The target is a cupin from a Bacillota bacterium.

Target sequence: MKKFPEFIRNEKNRVPDAPEGMEGFVFDGADGSQVVLWENSSGGSVGLHSHDYWEYCYVLDGVYEGIVDGKPVTLGPGDECVIPPGVPHEGKHSANYRALDIFGGQRVKR

Starting minibinder: DDEESFRAARMMLADNLERRVRQLRQLPADRRRVDTEEVQRIIDRARREPGGSFALIQRLVELSREIREEVREYRRRHGGRPPR

This is the structural model for those sequences.
Amino acid sequence: MKKFPEFIRNEKNRVPDAPEGMEGFVFDGADGSQVVLWENSSGGSVGLHSHDYWEYCYVLDGVYEGIVDGKPVTLGPGDECVIPPGVPHEGKHSANYRALDIFGGQRVKR
Amino acid sequence: DDEESFRAARMMLADNLERRVRQLRQLPADRRRVDTEEVQRIIDRARREPGGSFALIQRLVELSREIREEVREYRRRHGGRPPR
């Protein structure tokens, strides 16, 4: 599985308490936004949820299969998904999955 | 530094949007809804900007989606064949 460059993979930025098989590195924007870069070695899922800020997902490797506002989405490398505030969403990712998640708020507490 | 990693994410998105612009430019110019020259100017500015902001990233991703949807609609309507 491809790895992000070492400056991204800083231990101080590691997402705490990530589910088994998921590794993330989180970076705070000055405006209260967050970016998370995911290196997920095994397949997994995130259950139905929503939040009051925007989310943008961009797949680098692997496949994401989700449901956004009740509508199925499938994302491969180079594909993006836009999730407006309050929109329910859920999904699953393949093994060997790398993606970029961008949040208009603080998704990861640390 | 979080700023460097945030910038790297922006560069990944700018590169993808530029790929999308190249795809759209394969369509006939009179069938394009998105102004590819304007989008390229946004890409170039995004690459030069020193800081990271959510608004800039938001703009890059939304433009990428718009172009992807436009190309997909054209190909569905024309079976993926080049225009005559």
């Amino acid at each position: 599985m491809k790895k992000f460059p070492e400056f991204i993979r800083n231990e101080k930025n590691r997402v705490p308490d990530a589910p088994e098989g998921m590794e993330g590195f989180v970076f705070d924007g000055a405006d209260g936004s967050q970016v998370v870069l995911w290196e997920n070695s095994s397949g997994g899922s995130v259950g139905l949820h929503s939040h009051d800020y925007w989310e943008y997902c961009y797949v680098l490797d692997g496949v994401y299969e989700g449901i956004v506002d009740g509508k199925p989405v499938t994302l491969g490398p180079g594909d993006e998904c836009v999730i407006p505030p309050g929109v329910p969403h859920e999904g699953k990712h393949s093994a060997n999955y790398r993606a970029l998640d961008i949040f208009g708020g603080q998704r990861v507490k640390r | 530094d979080d700023e460097e990693s945030f910038r790297a994410a922006r560069m990944m998105l700018a590169d993808n949007l530029e790929r999308r612009v190249r795809q759209l430019r394969q369509l006939p110019a009179d069938r394009r809804r998105v102004d590819t020259e304007e989008v390229q100017r946004i890409i170039d500015r995004a690459r030069r900007e020193p800081g990271g902001s959510f608004a800039l990233i938001q703009r890059l991703v939304e433009l990428s989606r718009e172009i992807r949807e436009e190309v997909r609609e054209y190909r569905r309507r024309h079976g993926g064949r080049p225009p005559r």

All structures and outcomes below were predicted by computer, not measured.

The first mutant was p.Asn16Val. In the binder's first helix, Asn16 hydrogen-bonded to the target's Tyr58 and Gly78 backbone. The variant was predicted to lose much of its affinity, and could not be placed reliably on the target. Valine's side chain cannot hydrogen-bond, and its branching suits helices poorly; either may have mattered.

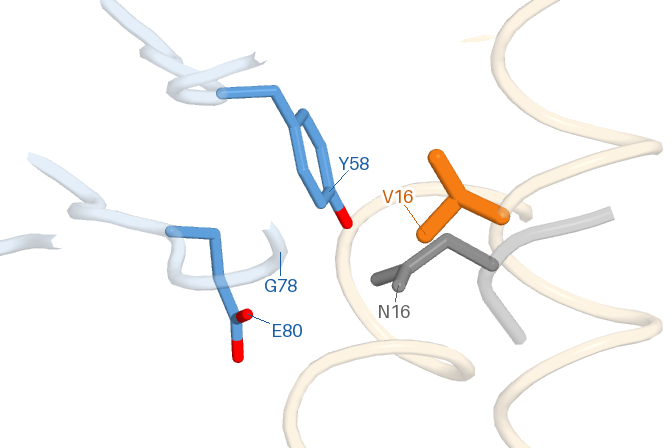
The p.Asn16Val swap beside target Tyr58, Gly78 and Glu80, with the old side chain gray, the new one orange and target residues blue. Each close-up shows one of several predicted models, with close polar atoms joined by dashes; a bond that most other predictions lack is treated as absent in the text.

In p.Met12Leu/p.Arg19Leu, both swaps lay in the first helix. Met12 had nestled against the target's Phe4, Leu37 and Leu60, while Arg19 bonded to its Gly78 backbone. When introduced, the pair severely impaired predicted binding, leaving no dependable arrangement. Lost methionine reach or the lost arginine bond could have been responsible.

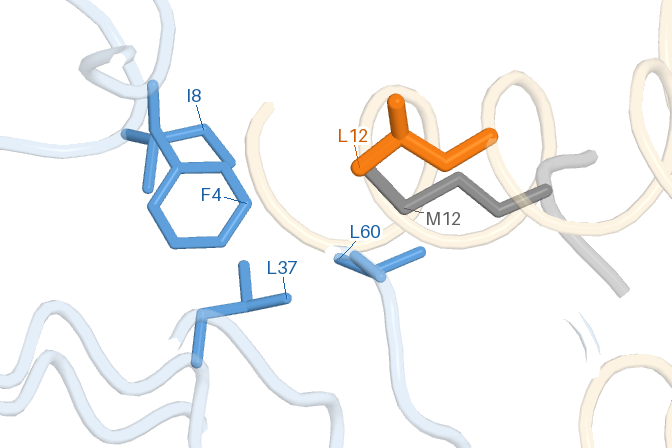
The p.Met12Leu swap near target Phe4, Ile8, Leu37 and Leu60.

Next came p.Arg20Lys/p.Gln58Trp. Arg20 formed salt bridges with the target's Asp79 and Glu80 and bonded to its Gly78 backbone. Gln58, in the third helix, hydrogen-bonded to target Tyr56. Following these swaps, the complex showed much weaker predicted binding and an uncertain geometry. Lysine keeps arginine's charge but not its forked bonding group, and tryptophan adds bulk, so either was suspect.

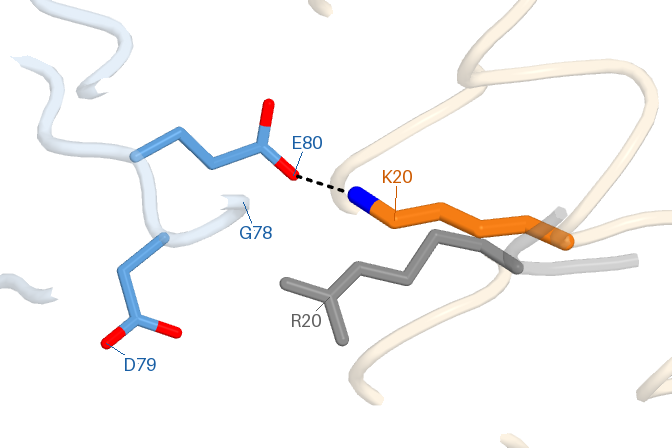
The p.Arg20Lys swap near target Gly78, Asp79 and Glu80.

Mutant p.Gln58Asp changed only that partner of target Tyr56. Scoring suggested far poorer binding, and no trustworthy complex emerged. Aspartate is shorter and charged, and probably could not reproduce glutamine's fit against the tyrosine.

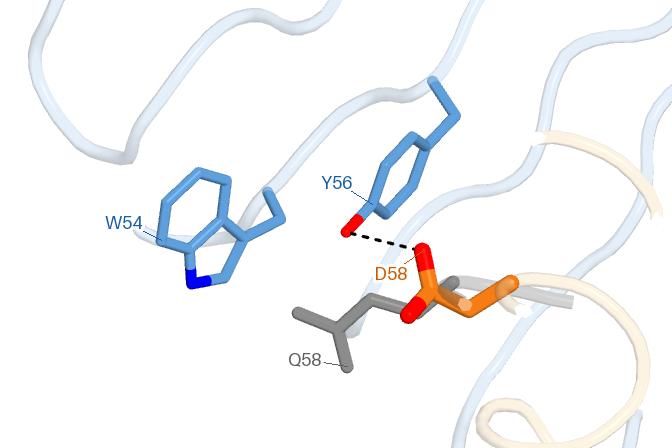
The p.Gln58Asp swap beside target Trp54 and Tyr56.

With p.Ser5Asp, the change fell early in the first helix, where Ser5 rested against the target's Phe27. In the computational screen, it was predicted to weaken binding greatly. Asp5 still met Phe27, but binder Asp2 lost its hydrogen bonds to target Asn13 and Asp28, and binder Glu4 left target Phe7. A charge beside an aromatic ring, on an already acidic helix end, was probably unwelcome.

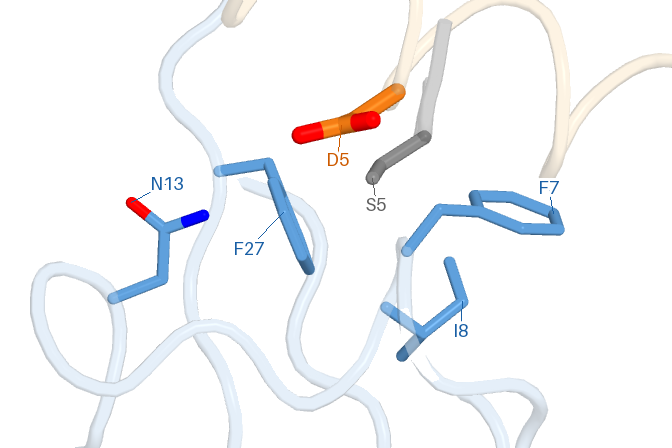
The p.Ser5Asp swap near target Phe7, Ile8, Asn13 and Phe27.

Consider p.Phe6Trp/p.Arg59Ala. Phe6 lay against the target's Asp28, Gly29, Gln34 and Val35, whereas Arg59, in the third helix, had no lasting target contact. The pair helped predicted binding, and this mutant replaced the starting design as the incumbent. Trp6 kept those neighbours, reached target Phe27, Ser33 and Ile102, and hydrogen-bonded to the backbone of Phe27 and Asp28. Ala59 stayed clear, and a few contacts elsewhere lapsed. Tryptophan's larger ring and NH donor offered a plausible explanation, though neither swap was tested alone.

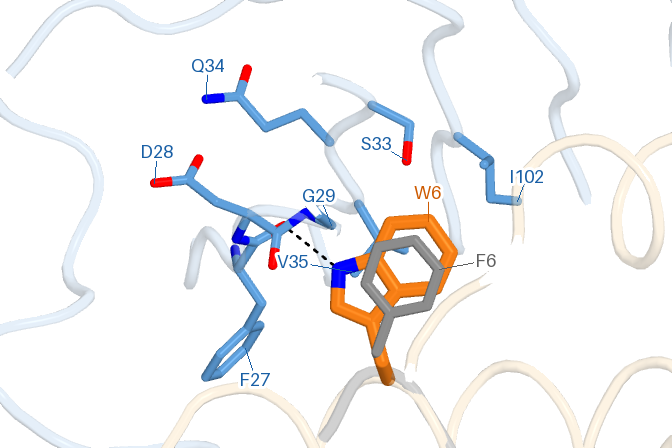
The p.Phe6Trp swap among target Phe27, Asp28, Gly29, Ser33, Gln34, Val35 and Ile102.

On this new background, p.Ala9Leu/p.Gln58Met replaced an alanine that grazed the target's Val35 and Leu100, along with the glutamine bonded to its Tyr56. The variant was expected to lose affinity heavily, and its placement was unreliable. Leucine may have crowded a tight spot, while methionine lacked glutamine's bonding amide.

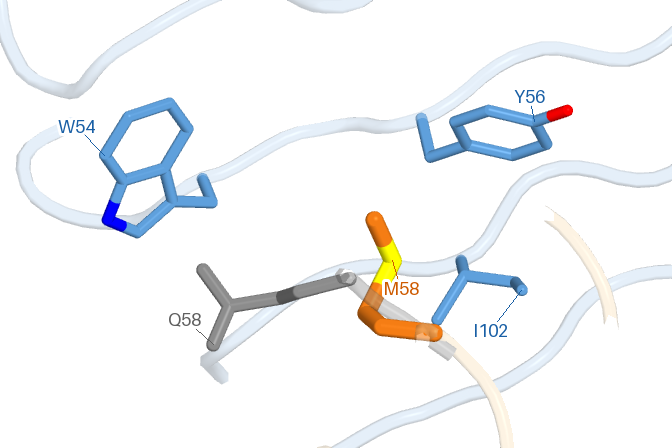
The p.Gln58Met swap near target Trp54, Tyr56 and Ile102.

Mutant p.Val61Gln/p.Glu62Gln altered neighbours in the third helix. Val61 touched the target's Tyr56 and Glu80; Glu62 bonded to Tyr56 and touched Val82. Together, the swaps badly impaired modelled binding, and no convincing complex formed. Making a snug nonpolar position polar, or neutralizing a hydrogen-bond acceptor, might each have contributed.

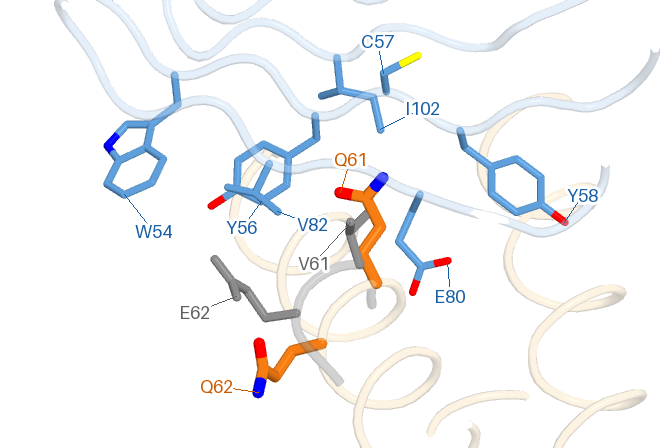
The p.Val61Gln/p.Glu62Gln swaps near target Tyr56, Tyr58, Glu80 and Val82.

The swap p.Ser5Ala returned to the serine facing target Phe27. Afterwards, the complex showed improved predicted binding, making this the incumbent. Ala5 kept the Phe27 contact, and binder Asn16 again nestled against target Gly78. The contacts changed little, but alanine favors helices and needs no bonding partner, which probably suited this aromatic surface better than serine or aspartate.

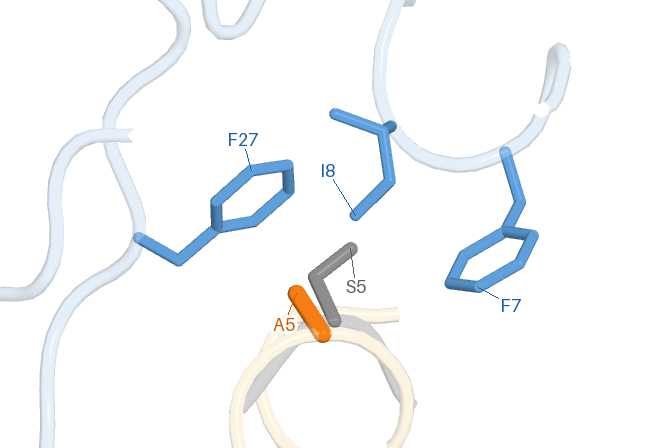
The p.Ser5Ala swap near target Phe7, Ile8 and Phe27.

In p.Val61Phe, an aromatic ring replaced the valine lying against the target's Tyr56 and Glu80. Scoring suggested poorer binding than the incumbent's. Phe61 additionally reached target Cys57, Tyr58 and Ile102, while target Leu100 traded contact with binder Met12 for Ala9. The bulk may have nudged the helices from their best fit, so a wider reach brought no predicted benefit.

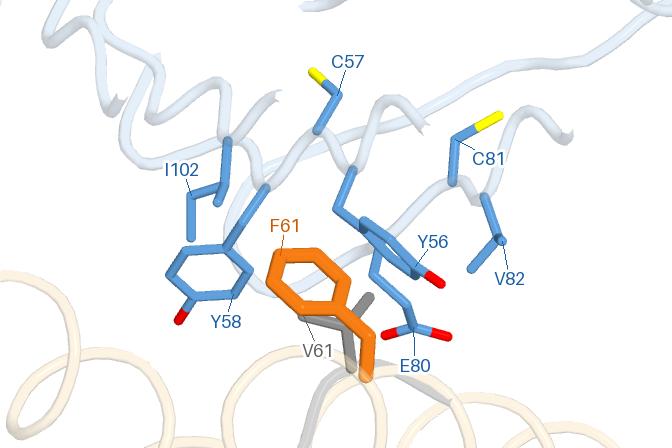
The p.Val61Phe swap among target Tyr56, Cys57, Tyr58, Glu80 and Ile102.

Mutant p.Arg20Tyr/p.Gln58Leu exchanged the arginine paired with target Asp79 and Glu80, and the glutamine bonded to target Tyr56. The screen predicted sharply weakened binding, with no well-defined complex. Tyrosine cannot supply a positive charge, nor leucine a side-chain hydrogen bond, so both sites probably suffered.

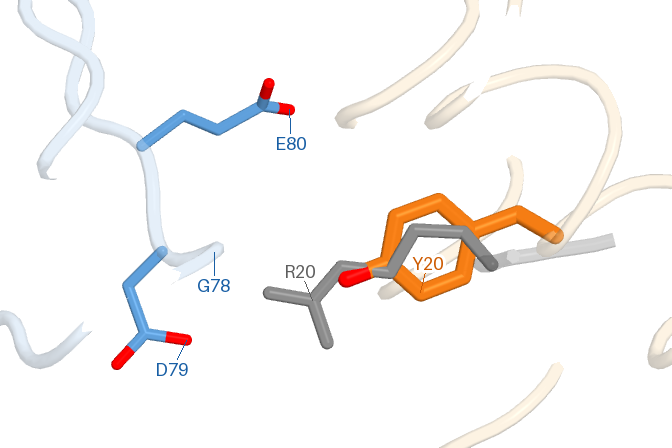
The p.Arg20Tyr swap near target Gly78, Asp79 and Glu80.

Now take p.Arg20Pro/p.Arg68Asn. These arginines, from the first and third helices, both formed salt bridges with the target's Glu80. The pair hurt computed binding severely. Pro20 made no lasting contact, and binder Asn16 let go of target Gly78. Asn68 hydrogen-bonded to target Gly78 and Glu80, but neutral bonds apparently could not replace charge pairing. Proline may also have distorted its helix.

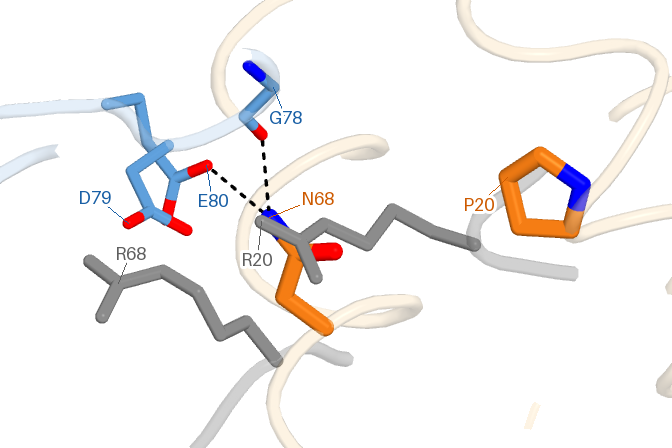
The p.Arg20Pro/p.Arg68Asn swaps near target Gly78, Asp79 and Glu80.

In p.Glu4Asp/p.Ala5Asp, the original residues leaned against the target's Phe7 and Phe27, respectively. The variant was predicted to lose a great deal of affinity and had no reliable placement. This agreed with the earlier aspartate at binder position 5, although shortening Glu4 may have added to the cost.

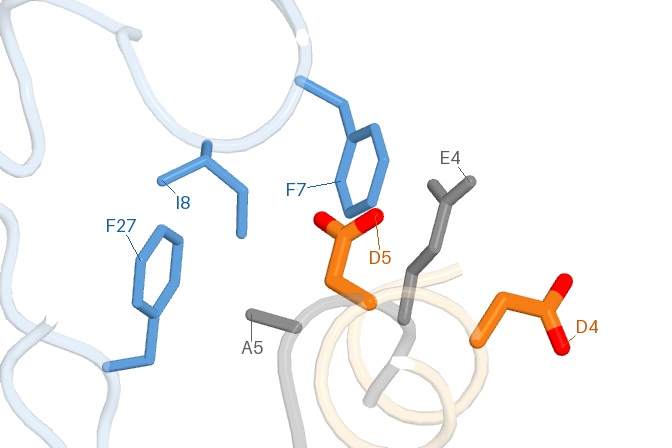
The p.Glu4Asp/p.Ala5Asp variant laid onto the earlier design's pose, near target Phe7, Ile8 and Phe27.

Mutant p.Phe54Thr/p.Gln58Leu changed Gln58 together with the third-helix phenylalanine lodged among the target's Ser33, Trp54, Tyr56, Ile102, Phe103 and Gly104. Once introduced, the swaps strongly impaired predicted binding. Thr54 touched only target Asp31 and Ser33, bonding to the former. Leu58 met target Tyr56 without a hydrogen bond, and binder Trp6 lost part of its hold. An emptied, largely nonpolar pocket was a likely contributor.

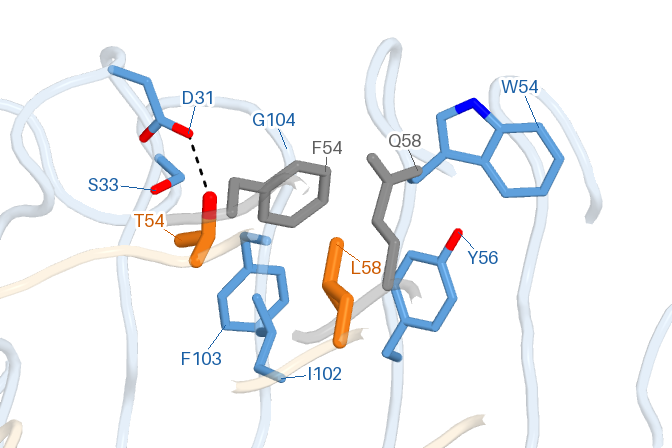
The p.Phe54Thr/p.Gln58Leu swaps among target Asp31, Ser33, Trp54, Tyr56, Ile102 and Phe103.

With p.Glu4Lys/p.Gln58Phe, the residues facing target Phe7 and Tyr56 were replaced. The resulting complex showed far weaker modelled binding. Both newcomers kept those neighbours, but Phe58 made no hydrogen bond and binder Glu62 no longer lay against target Tyr56 and Val82. The ring may have disturbed that patch; the contacts did not reveal the charge reversal's role.

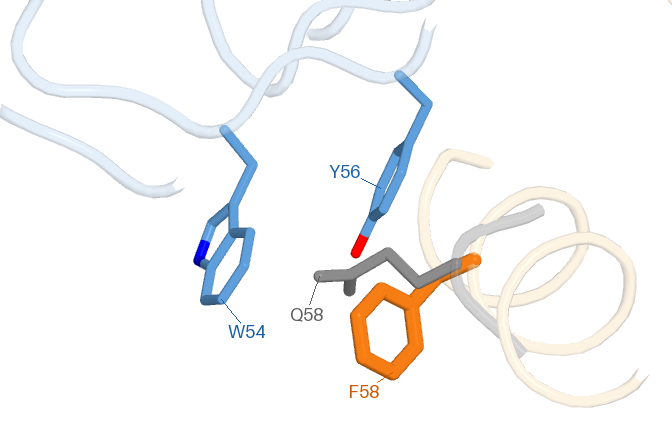
The p.Gln58Phe swap beside target Trp54 and Tyr56.

Mutant p.Trp6Thr/p.Arg19Asn exchanged the tryptophan spanning the target's strands around Phe27 and Val35, and the arginine bonded to its Gly78. Scoring pointed to much poorer binding. Thr6 touched only target Val35, and Asn19 had no steady partner. Binder Asp2 gained bonds to target Asn13 and Arg110, which apparently could not offset the shorter side chains.

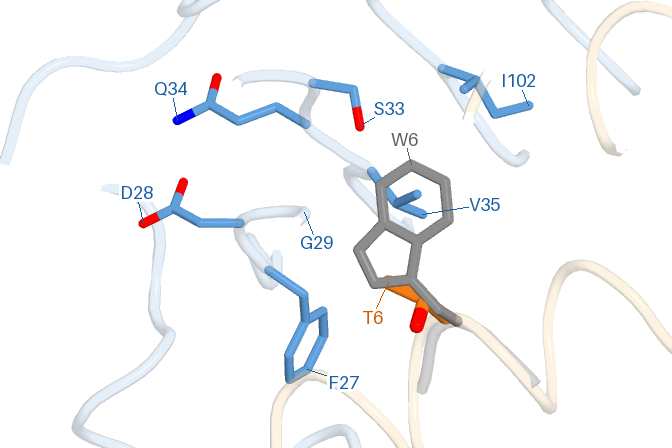
The p.Trp6Thr swap among target Phe27, Asp28, Gly29, Gln34, Val35 and Ile102.

In p.Asn16Gly/p.Gln58Tyr, the binder gave up the amides bonded to target Tyr58 and Gly78, and to target Tyr56, respectively. The screen predicted weaker binding. Gly16 only brushed the target's Tyr58, and the binder's new tyrosine lay against target Tyr56 without bonding. Lost hydrogen bonds were a likely cause, though the contacts did not explain why the drop was milder than with other swaps at these positions.

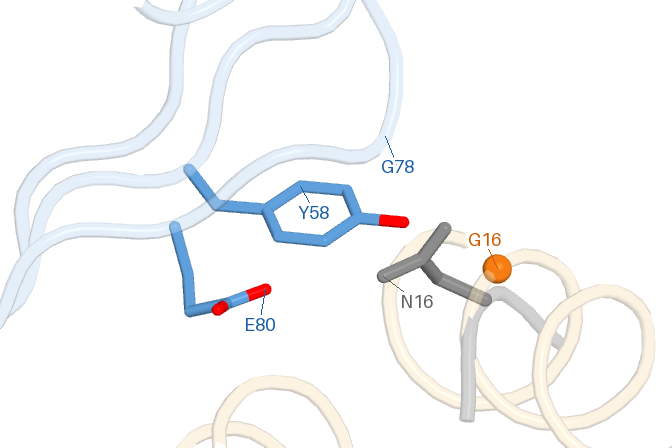
The p.Asn16Gly swap near target Tyr58, Gly78 and Glu80.

Consider p.Ala9Gln/p.Arg20Glu. Ala9 sat just within reach of the target's Val35 and Leu100, and Arg20 paired with its Asp79 and Glu80. The swaps hurt predicted binding greatly, leaving the arrangement unresolved. Glutamate would face like charges, and glutamine would bring polar bulk to a greasy patch; either could have sufficed.

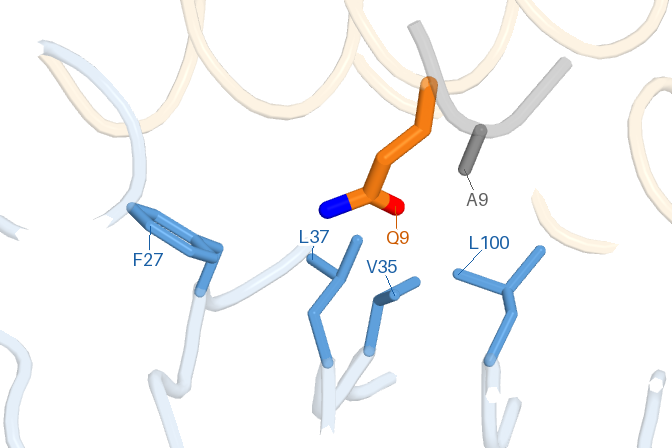
The p.Ala9Gln swap near target Phe27, Val35, Leu37 and Leu100.

The best design overall was therefore p.Ser5Ala/p.Phe6Trp/p.Arg59Ala, with a confidently modelled interface and far better predicted binding than the start.

Final sequence: DDEEAWRAARMMLADNLERRVRQLRQLPADRRRVDTEEVQRIIDRARREPGGSFALIQALVELSREIREEVREYRRRHGGRPPR

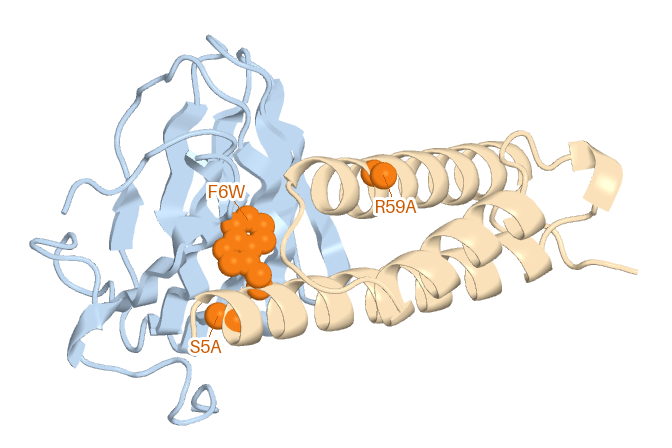
The whole final complex, with the target pale blue, the binder pale orange and side chains that differ from the start as orange spheres.

For this target, the predictions favored a binder with aromatic anchors on both contacting helices: Trp6 across the target's Phe27 to Val35 region, and Phe54 in the pocket by its Trp54, Tyr56 and Ile102. Around them, they favored compact nonpolar side chains at binder positions 5 and 61 and retained Ala9, with Met12 and Leu13 covering target Leu100.

The favored polar contacts joined binder Asn16 to target Tyr58 and Gly78, binder Gln58 and Glu62 to target Tyr56, and the binder's arginines at 19, 20 and 68 to the target's Gly78, Asp79 and Glu80. The predictions argued against aspartate at binder position 5, bulk at 61, shrunken anchors, lost arginines and replacing the amides at 16 or 58. Evidence was firmest at positions 5, 16, 58 and 61, where swaps were tested alone.